Designing a nanobody against the putative mRNA interferase YoeB

The target is a putative mRNA interferase, YoeB, from Bacteroidota, and the sequence used may be one domain of the protein. The binding site is a surface where helices meet a β-strand, with hydrophobic side chains bordered by glutamates.

Target sequence: MGYGKFQITFTEKAITHLSFWQKSGNKVIIKKIEQLPESISNTPAEGIGKPELLKHELAGRYSRRISHEHRIVYRVDGDTVYILSLKGNY

Starting nanobody: QVQLVESGGGLVQTGGSLRLSCAASGRLFKYLASGWFRQAPGKEREFVSSISSNGGSTFYANSVKGRFTISRDNAKNTVYLQMNSLKAEDTAVYYCAALYQSVYGGVPIVRVLYWGQGTQVTVSS

The predicted pose of the binder on its target:
């Protein structure tokens, strides 16, 4: 229980990124990735990681900071948040 | 980091029942689909059952349909497999998994992210 009012679903790309981070052993990034989904599920547009509504070809999607170099990118559709990416800067 | 530990295996007679549990650690488990696989001696690991992250969708291999029931309790970070009407051919090591699945035609295509260590189920006549 701990994921507020929105459901969280990872896309295949995001799952690939999650596997990458788990294998990397980067504890700082892993810890951040473990914290962000709960905040996103409670309040998709607000919370930790400096949420930002993206523009241009990514319009309608949000990002939050994982680190200086990496973001979590997601979109909201109905009662579900789709996690699209956990790696790279947009 | 997701880590999975299975329990509840053991020796049971044909027609009997067992309930397997998979205790997960890690905050991401409740956002992932989960499932059970099994491996009999000399055979490849095969899909048994899966359940979506919120518990809303369940899938079963034809060999266990009607006899096995998968469920999950996200408050306890745990997935269960209730196995009824057990047969000798159900003898195997059972593995819990956290996974990604996509569904077409009622049969999921799965990609396993994390495996448990396994628990032995032995069905004797």
């Amino acid at each position: 229980m701990g994921y507020g009012k929105f459901q969280i679903t990872f896309t295949e790309k995001a799952i690939t990124h999650l596997s990458f981070w788990q294998k990397s052993g980067n504890k700082v990034i892993i810890k951040k990735i473990e914290q962000l989904p709960e905040s996103i599920s409670n309040t998709p547009a607000e919370g930790i990681g400096k949420p930002e509504l993206l523009k241009h070809e990514l319009a309608g999607r949000y990002s939050r900071r994982i680190s200086h170099e990496h973001r979590i990118v997601y979109r909201v559709d109905g009662d579900t948040v789709y996690i699209l990416s956990l790696k790279g800067n947009y | 980091q997701v880590q999975l530990v299975e329990s509840g295996g053991g020796l049971v007679q044909t027609g009997g029942s067992l309930r397997l549990s998979c205790a997960a650690s890690g905050r991401l488990f409740k956002y992932l689909a989960s499932g059970w696989f099994r491996q009999a001696p000399g055979k490849e690991r095969e899909f048994v059952s899966s359940i979506s992250s919120n518990g809303g969708s369940t899938f079963y291999a034809n060999s266990v349909k009607g006899r096995f029931t998968i469920s999950r309790d996200n408050a306890k970070n745990t997935v269960y497999l209730q196995m009824n009407s057990l047969k000798a051919e159900d003898t195997a090591v059972y593995y819990c998994a956290a996974l990604y699945q996509s569904v077409y035609g009622g049969v999921p295509i799965v990609r396993v992210l994390y495996w448990g260590q396994g628990t032995q189920v032995t069905v004797s006549s």

Numbering is sequential along each chain, not by an antibody scheme. Every complex described here is a computed model, and every outcome is a prediction rather than a measurement.

At the start, the binder's CDR1 places Leu28 against target Leu18 and Glu34, and Tyr31 against target Tyr3, Ile8, Phe10 and Pro37. In CDR3, Tyr100 and Leu113 both touch target Ile15. Binder Arg27 and Arg111 form salt bridges with target Glu38 and Glu12, respectively. Each step makes swaps in the parent sequence, meaning the best design so far, and is judged against it.

1. With p.Val107Arg + p.Arg111Leu in CDR3, the design ranks far lower. In the parent, Val107 has no steady contact, while Arg111 pairs with target Glu12. Leucine cannot make that salt bridge, which may explain the drop, but the variant cannot be placed reliably and neither swap is tested alone. The parent sequence stands.

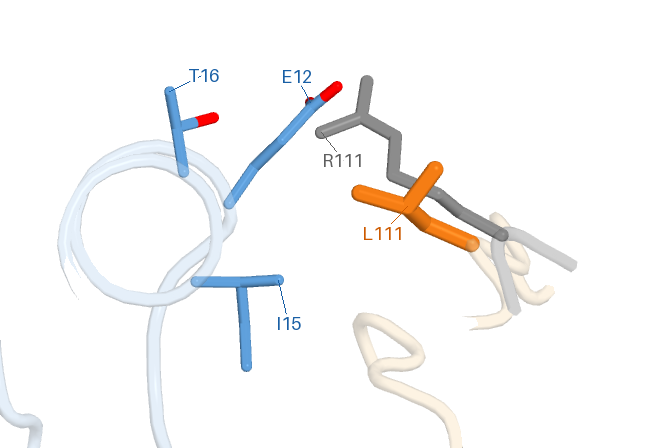
The p.Arg111Leu swap is overlaid on the parent's pose, with the old side chain gray, the new one orange, and target Glu12, Ile15 and Thr16 blue. The close-ups each come from a single predicted structure, whose polar contacts are dashed; the text goes by what most predictions agree on, which may be fewer bonds.

2. The CDR1 pair p.Leu32Phe + p.Ala33Pro gives a better predicted binder. Leu32 only grazes target Phe10, Ile15 and Leu18, whereas the larger Phe32 rests against the first two. Pro33 reaches target Thr9, where alanine has no lasting contact. The binder shifts, gaining a salt bridge from Arg27 to target Glu34 and losing the hold of Tyr114 on target Gln22. Fuller hydrophobic packing probably accounts for the gain, and both swaps enter the parent sequence.

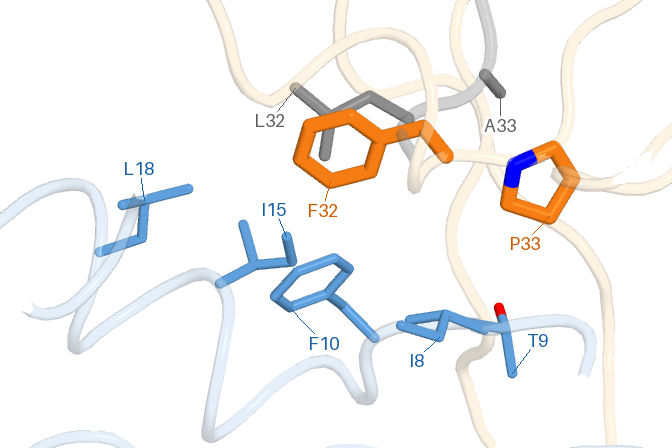
The swaps p.Leu32Phe + p.Ala33Pro appear with target Ile8, Thr9, Phe10, Ile15 and Leu18.

3. The combination p.Pro33Gly + p.Val107Arg is predicted to bind more weakly. Gly33 loses the contact with target Thr9, and Arg107, like valine, finds no steady partner. The pose shifts, breaking the salt bridge from Arg27 to target Glu34. Glycine may also loosen a loop that proline stiffens. Neither swap is kept.

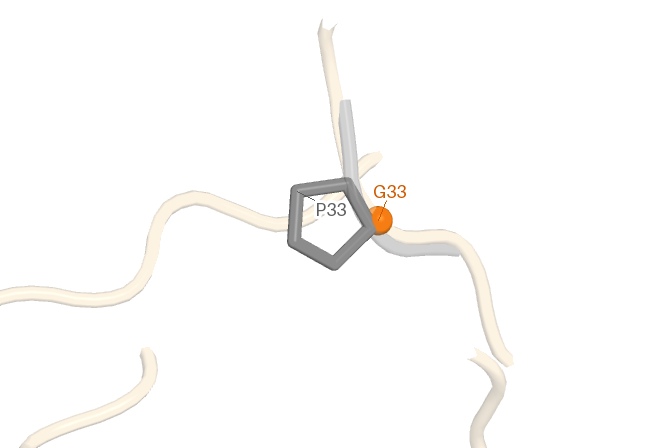
The p.Pro33Gly swap is shown with the parent laid onto the variant's pose.

4. In CDR2, p.Ser52Tyr is predicted to be helpful. Serine touches and hydrogen-bonds to target Gln7. Tyrosine still lies against Gln7 but also extends to target Asp79, adding packing and a hydrogen bond there. Meanwhile, the backbone of binder Ser53 replaces Ser57 as a bonding partner of target Gln7. A long ring with a polar tip seems to suit this gap, and Tyr52 is carried forward.

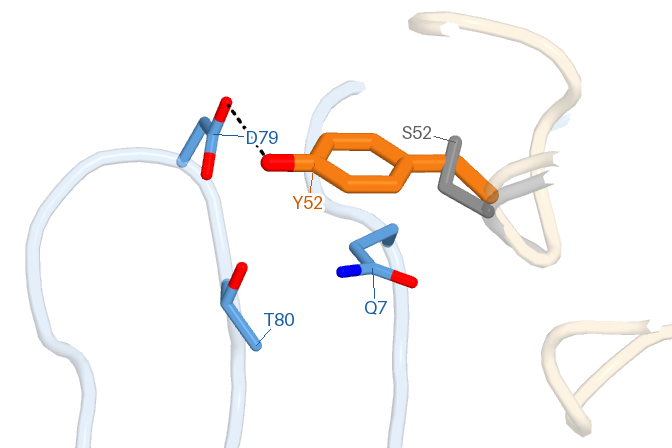
The p.Ser52Tyr swap appears beside target Gln7, Asp79 and Thr80.

5. The variant p.Tyr52Ser + p.Ser102Ala is a poorer predicted binder. Ser52 bonds to target Gln7 again but falls short of Asp79. In CDR3, Ala102 touches target Glu12 without the hydrogen bond that serine supplies. Step 4 suggests that removing the tyrosine is at least part of the cost. The parent sequence is unchanged.

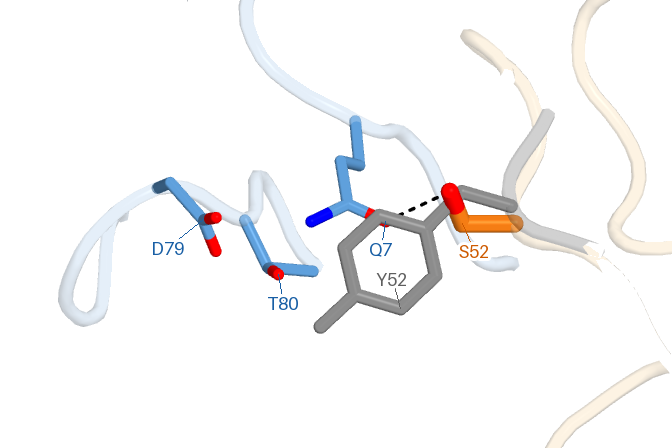
Target Gln7, Asp79 and Thr80 are drawn around p.Tyr52Ser.

6. With p.Tyr31Lys + p.Tyr52Lys, the nanobody is predicted to bind far more weakly. In the parent, Tyr31 lies against target Ile8, Pro37 and Glu38, and Tyr52 spans target Gln7 and Asp79. Neither lysine holds a contact, and the binder adopts a different pose. Positive charge apparently cannot replace the rings, even beside acidic residues, and both tyrosines stay.

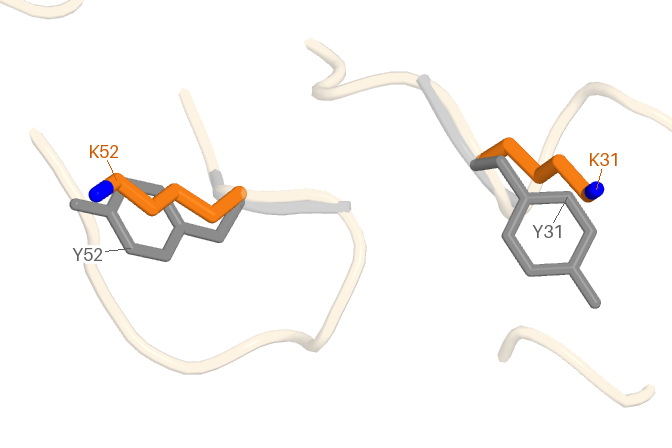
The swaps p.Tyr31Lys + p.Tyr52Lys are shown with the parent laid onto the variant's pose.

7. The CDR1 variant p.Arg27Lys + p.Phe32Leu ranks far lower. Lys27 still touches target Glu34, but Leu32 keeps only target Phe10 and lets go of Ile15. As the pose shifts, binder Pro33 leaves target Thr9 and Tyr52 leaves target Gln7, although Lys30 gains a salt bridge to target Glu38. The smaller side chain at 32 is a plausible cause, in line with step 2. Both swaps are dropped.

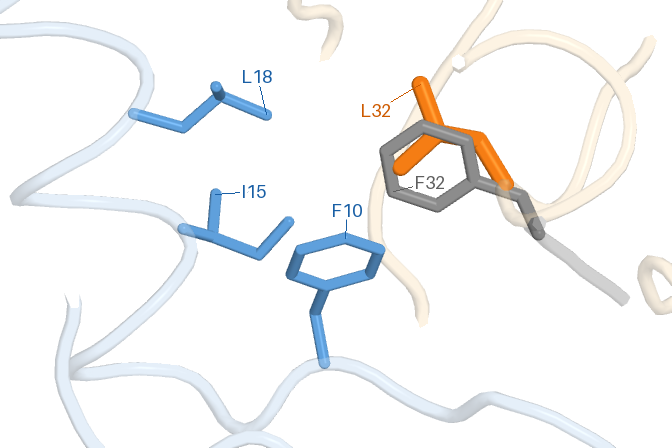
The p.Phe32Leu swap appears with target Phe10, Ile15 and Leu18.

8. In CDR3, p.Ser102Arg + p.Tyr104Val yields a design predicted to bind more tightly. Position 102 trades a hydrogen bond to target Glu12 for packing against target Tyr82, while 104 has no steady contact in either form. Binder Tyr100 leaves target Glu12 and Ile15 and picks up Thr9, and new hydrogen bonds join Ser53 to target Gln7 and the Leu99 backbone to target Thr9. The binder appears to settle more closely along the target's strands. Both swaps join the parent sequence.

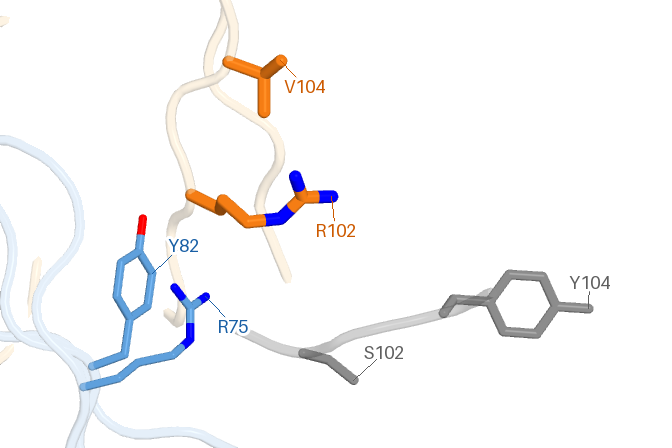
The swaps p.Ser102Arg + p.Tyr104Val are shown in the variant's pose, with the parent overlaid and target Arg75 and Tyr82 drawn.

9. The CDR1 swap p.Leu28Phe is predicted to be harmful. Phenylalanine keeps leucine's contacts with target Leu18 and Glu34 and adds Gln22 and Ile33. However, the hydrogen bonds just gained by binder Ser53 and Leu99 disappear. Extra bulk against the helices may ease the binder away from the strand, so a side chain that touches more need not fit better. Leu28 stays.

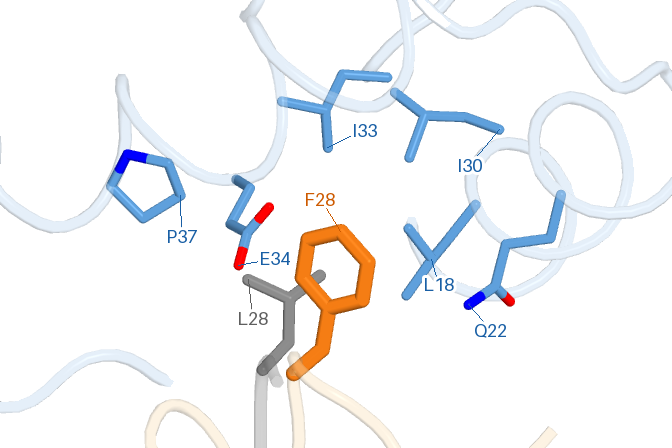
The p.Leu28Phe swap appears among target Leu18, Gln22, Ile33 and Glu34.

10. The pair p.Tyr31Ile + p.Tyr100His makes a much poorer predicted binder. The parent's Tyr31 covers target Ile8, Pro37 and Glu38, and its Tyr100 covers target Thr9, Phe10, Thr11 and Tyr82. Branched isoleucine and the smaller histidine may fit these surfaces badly, but there is no dependable pose in which to check. The parent sequence is retained.

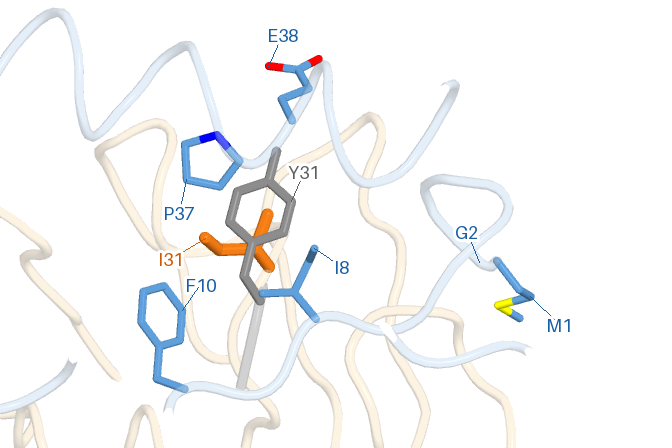
Target Ile8, Phe10, Pro37 and Glu38 are drawn around p.Tyr31Ile.

11. With p.Tyr100Asn + p.Arg102Lys in CDR3, the design ranks far lower. The broad packing of Tyr100 gives way to a hydrogen bond from asparagine to the backbone of target Phe10. Lys102 keeps arginine's charge but loses target Tyr82. This stretch seems to favor large, flat groups, although the two effects cannot be separated. Neither swap is adopted.

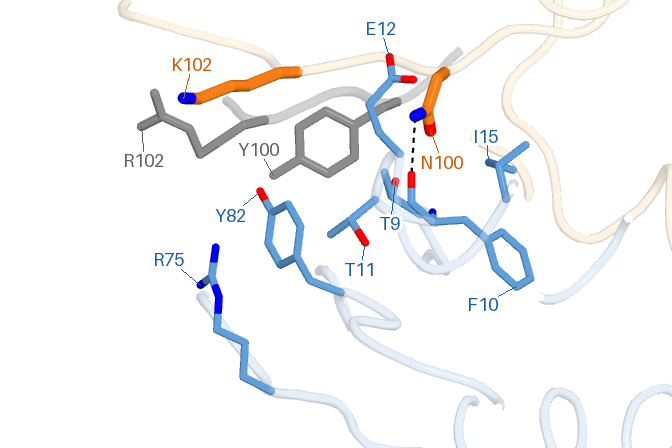
The swaps p.Tyr100Asn + p.Arg102Lys appear with target Thr9, Phe10, Thr11 and Tyr82.

12. The CDR1 variant p.Arg27Gly is predicted to bind more weakly. Arginine lies against target Glu34, and glycine has no side chain to do so. Binder Asn54 also loses a hydrogen bond to the backbone of target Gly4. Lost packing, lost charge near a glutamate and a more flexible loop could all contribute. Arg27 remains.

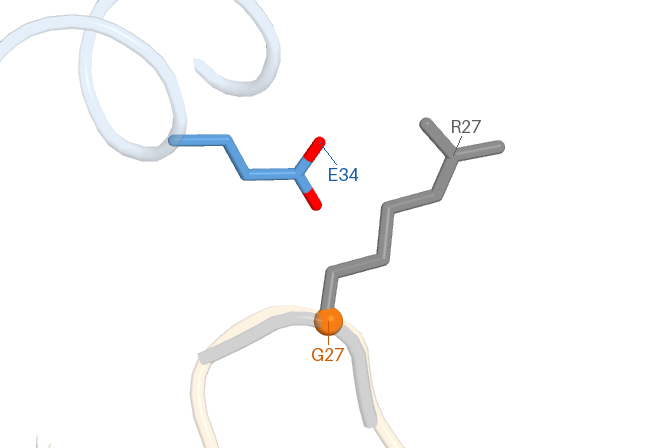
The p.Arg27Gly swap is shown beside target Glu34.

13. Together, p.Leu28Phe + p.Tyr52His are predicted to be very harmful. Phe28 makes the same contacts as in step 9, while His52 touches and bonds to target Gln7 but misses Asp79. The drop is larger than with Phe28 alone on the same parent, suggesting that histidine's shorter reach carries its own cost. Both swaps are discarded.

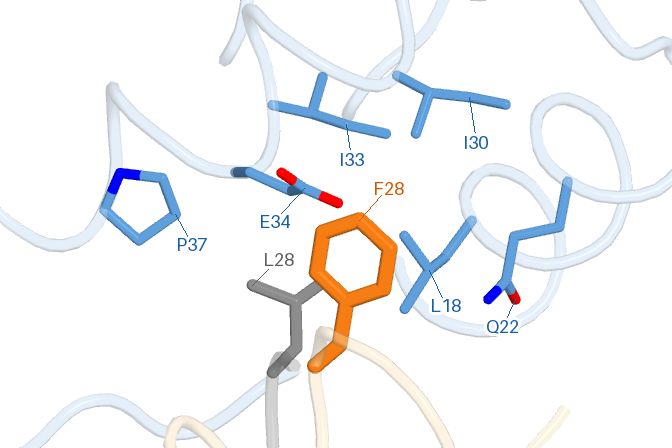
The p.Leu28Phe swap of this pair appears with target Leu18, Gln22, Ile33 and Glu34.

14. The CDR3 variant p.Val103Thr + p.Leu113Thr ranks higher. Position 103 only brushes target Tyr82, before and after. Thr113 keeps leucine's contact with target Ile15 but not with Glu12. Elsewhere, Arg27 gains a salt bridge to target Glu34 and Tyr31 reaches target Phe10, while Leu99 loses its backbone bond to target Thr9. These distant changes also occur in step 9, so the contacts do not clearly explain the gain. Both threonines are carried forward.

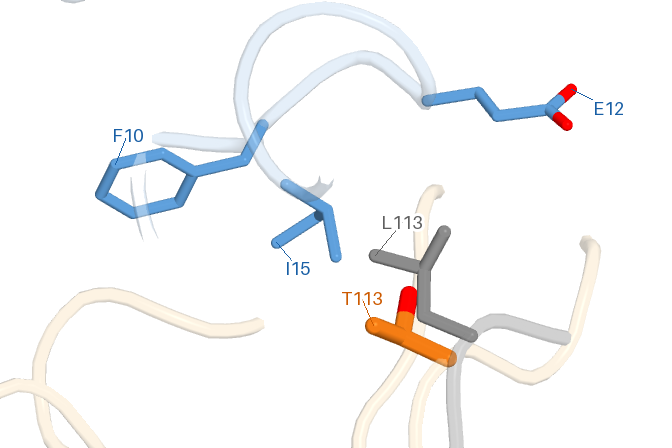
The p.Leu113Thr swap appears with target Phe10, Glu12 and Ile15.

15. The combination p.Tyr31His + p.Asn54Ser is a far poorer predicted binder. In the parent, Tyr31 nestles among target Ile8, Phe10, Pro37 and Glu38, while Asn54 in CDR2 touches target Gln7 and bonds to the backbone of target Lys5. Both replacements are shorter and may fail to reach, though the variant's placement is too uncertain to tell. The parent sequence stands.

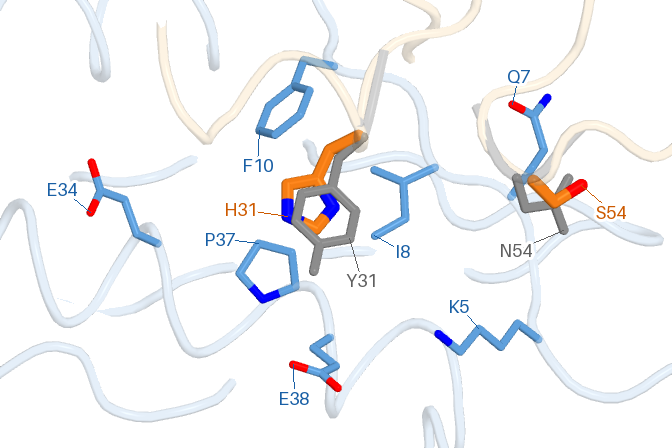
The swaps p.Tyr31His + p.Asn54Ser are overlaid on the parent's pose near target Lys5, Gln7, Ile8, Phe10 and Pro37.

16. With p.Tyr31Asp + p.Ser53Lys, the nanobody is predicted to bind far more weakly. Aspartate would put negative charge on a largely hydrophobic patch beside target Glu38. Lysine could crowd the spot where Ser53 in CDR2 hydrogen-bonds to target Gln7 and the backbone of target Ile8. No reliable pose emerges to confirm either idea, and neither swap is kept.

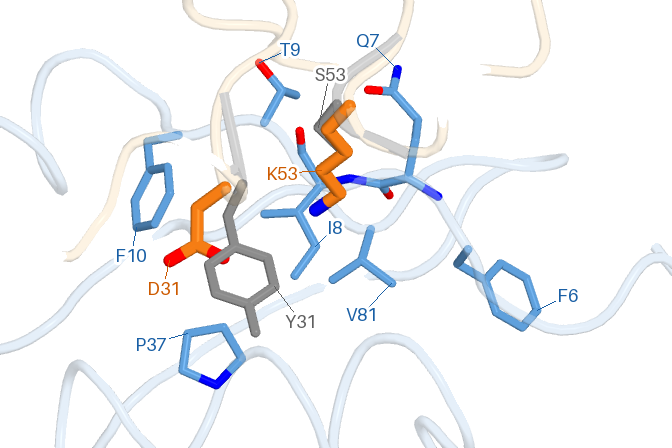
The swaps p.Tyr31Asp + p.Ser53Lys are overlaid on the parent's pose near target Gln7, Ile8, Phe10 and Pro37.

The best design is that of step 14, which ranks far higher than the start and has a confidently predicted interface. It carries p.Leu32Phe + p.Ala33Pro + p.Ser52Tyr + p.Ser102Arg + p.Val103Thr + p.Tyr104Val + p.Leu113Thr.

Final nanobody: QVQLVESGGGLVQTGGSLRLSCAASGRLFKYFPSGWFRQAPGKEREFVSSIYSNGGSTFYANSVKGRFTISRDNAKNTVYLQMNSLKAEDTAVYYCAALYQRTVGGVPIVRVTYWGQGTQVTVSS

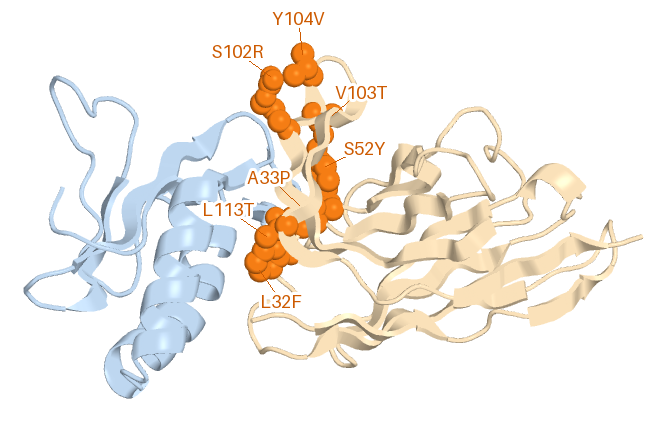
The final complex shows the target in pale blue and the binder in pale orange, with side chains that differ from the start as orange spheres.

The predictions favor a binder that covers the target strand from Gln7 to Phe10, and the neighboring helices, with aromatic side chains. Tyr31 and Phe32 occupy the hydrophobic patch of target Ile8, Phe10, Ile15 and Pro37, Tyr100 spans target Thr9 to Thr11 and Tyr82, and Tyr52 reaches target Asp79. Of these, only Tyr52 is tested alone, though every variant lacking Tyr31 ranks far lower.

Around the rings, the models favor a moderately sized Leu28, a rigid Pro33, a long, positive Arg27 at target Glu34, and Arg102 against target Tyr82. The small, polar Ser53 and Asn54 supply hydrogen bonds to the target backbone, and Thr113 suffices at target Ile15. The predictions argue against shrinking the rings or replacing them with charges, adding bulk at binder position 28, and placing glycine where CDR1 side chains meet the target.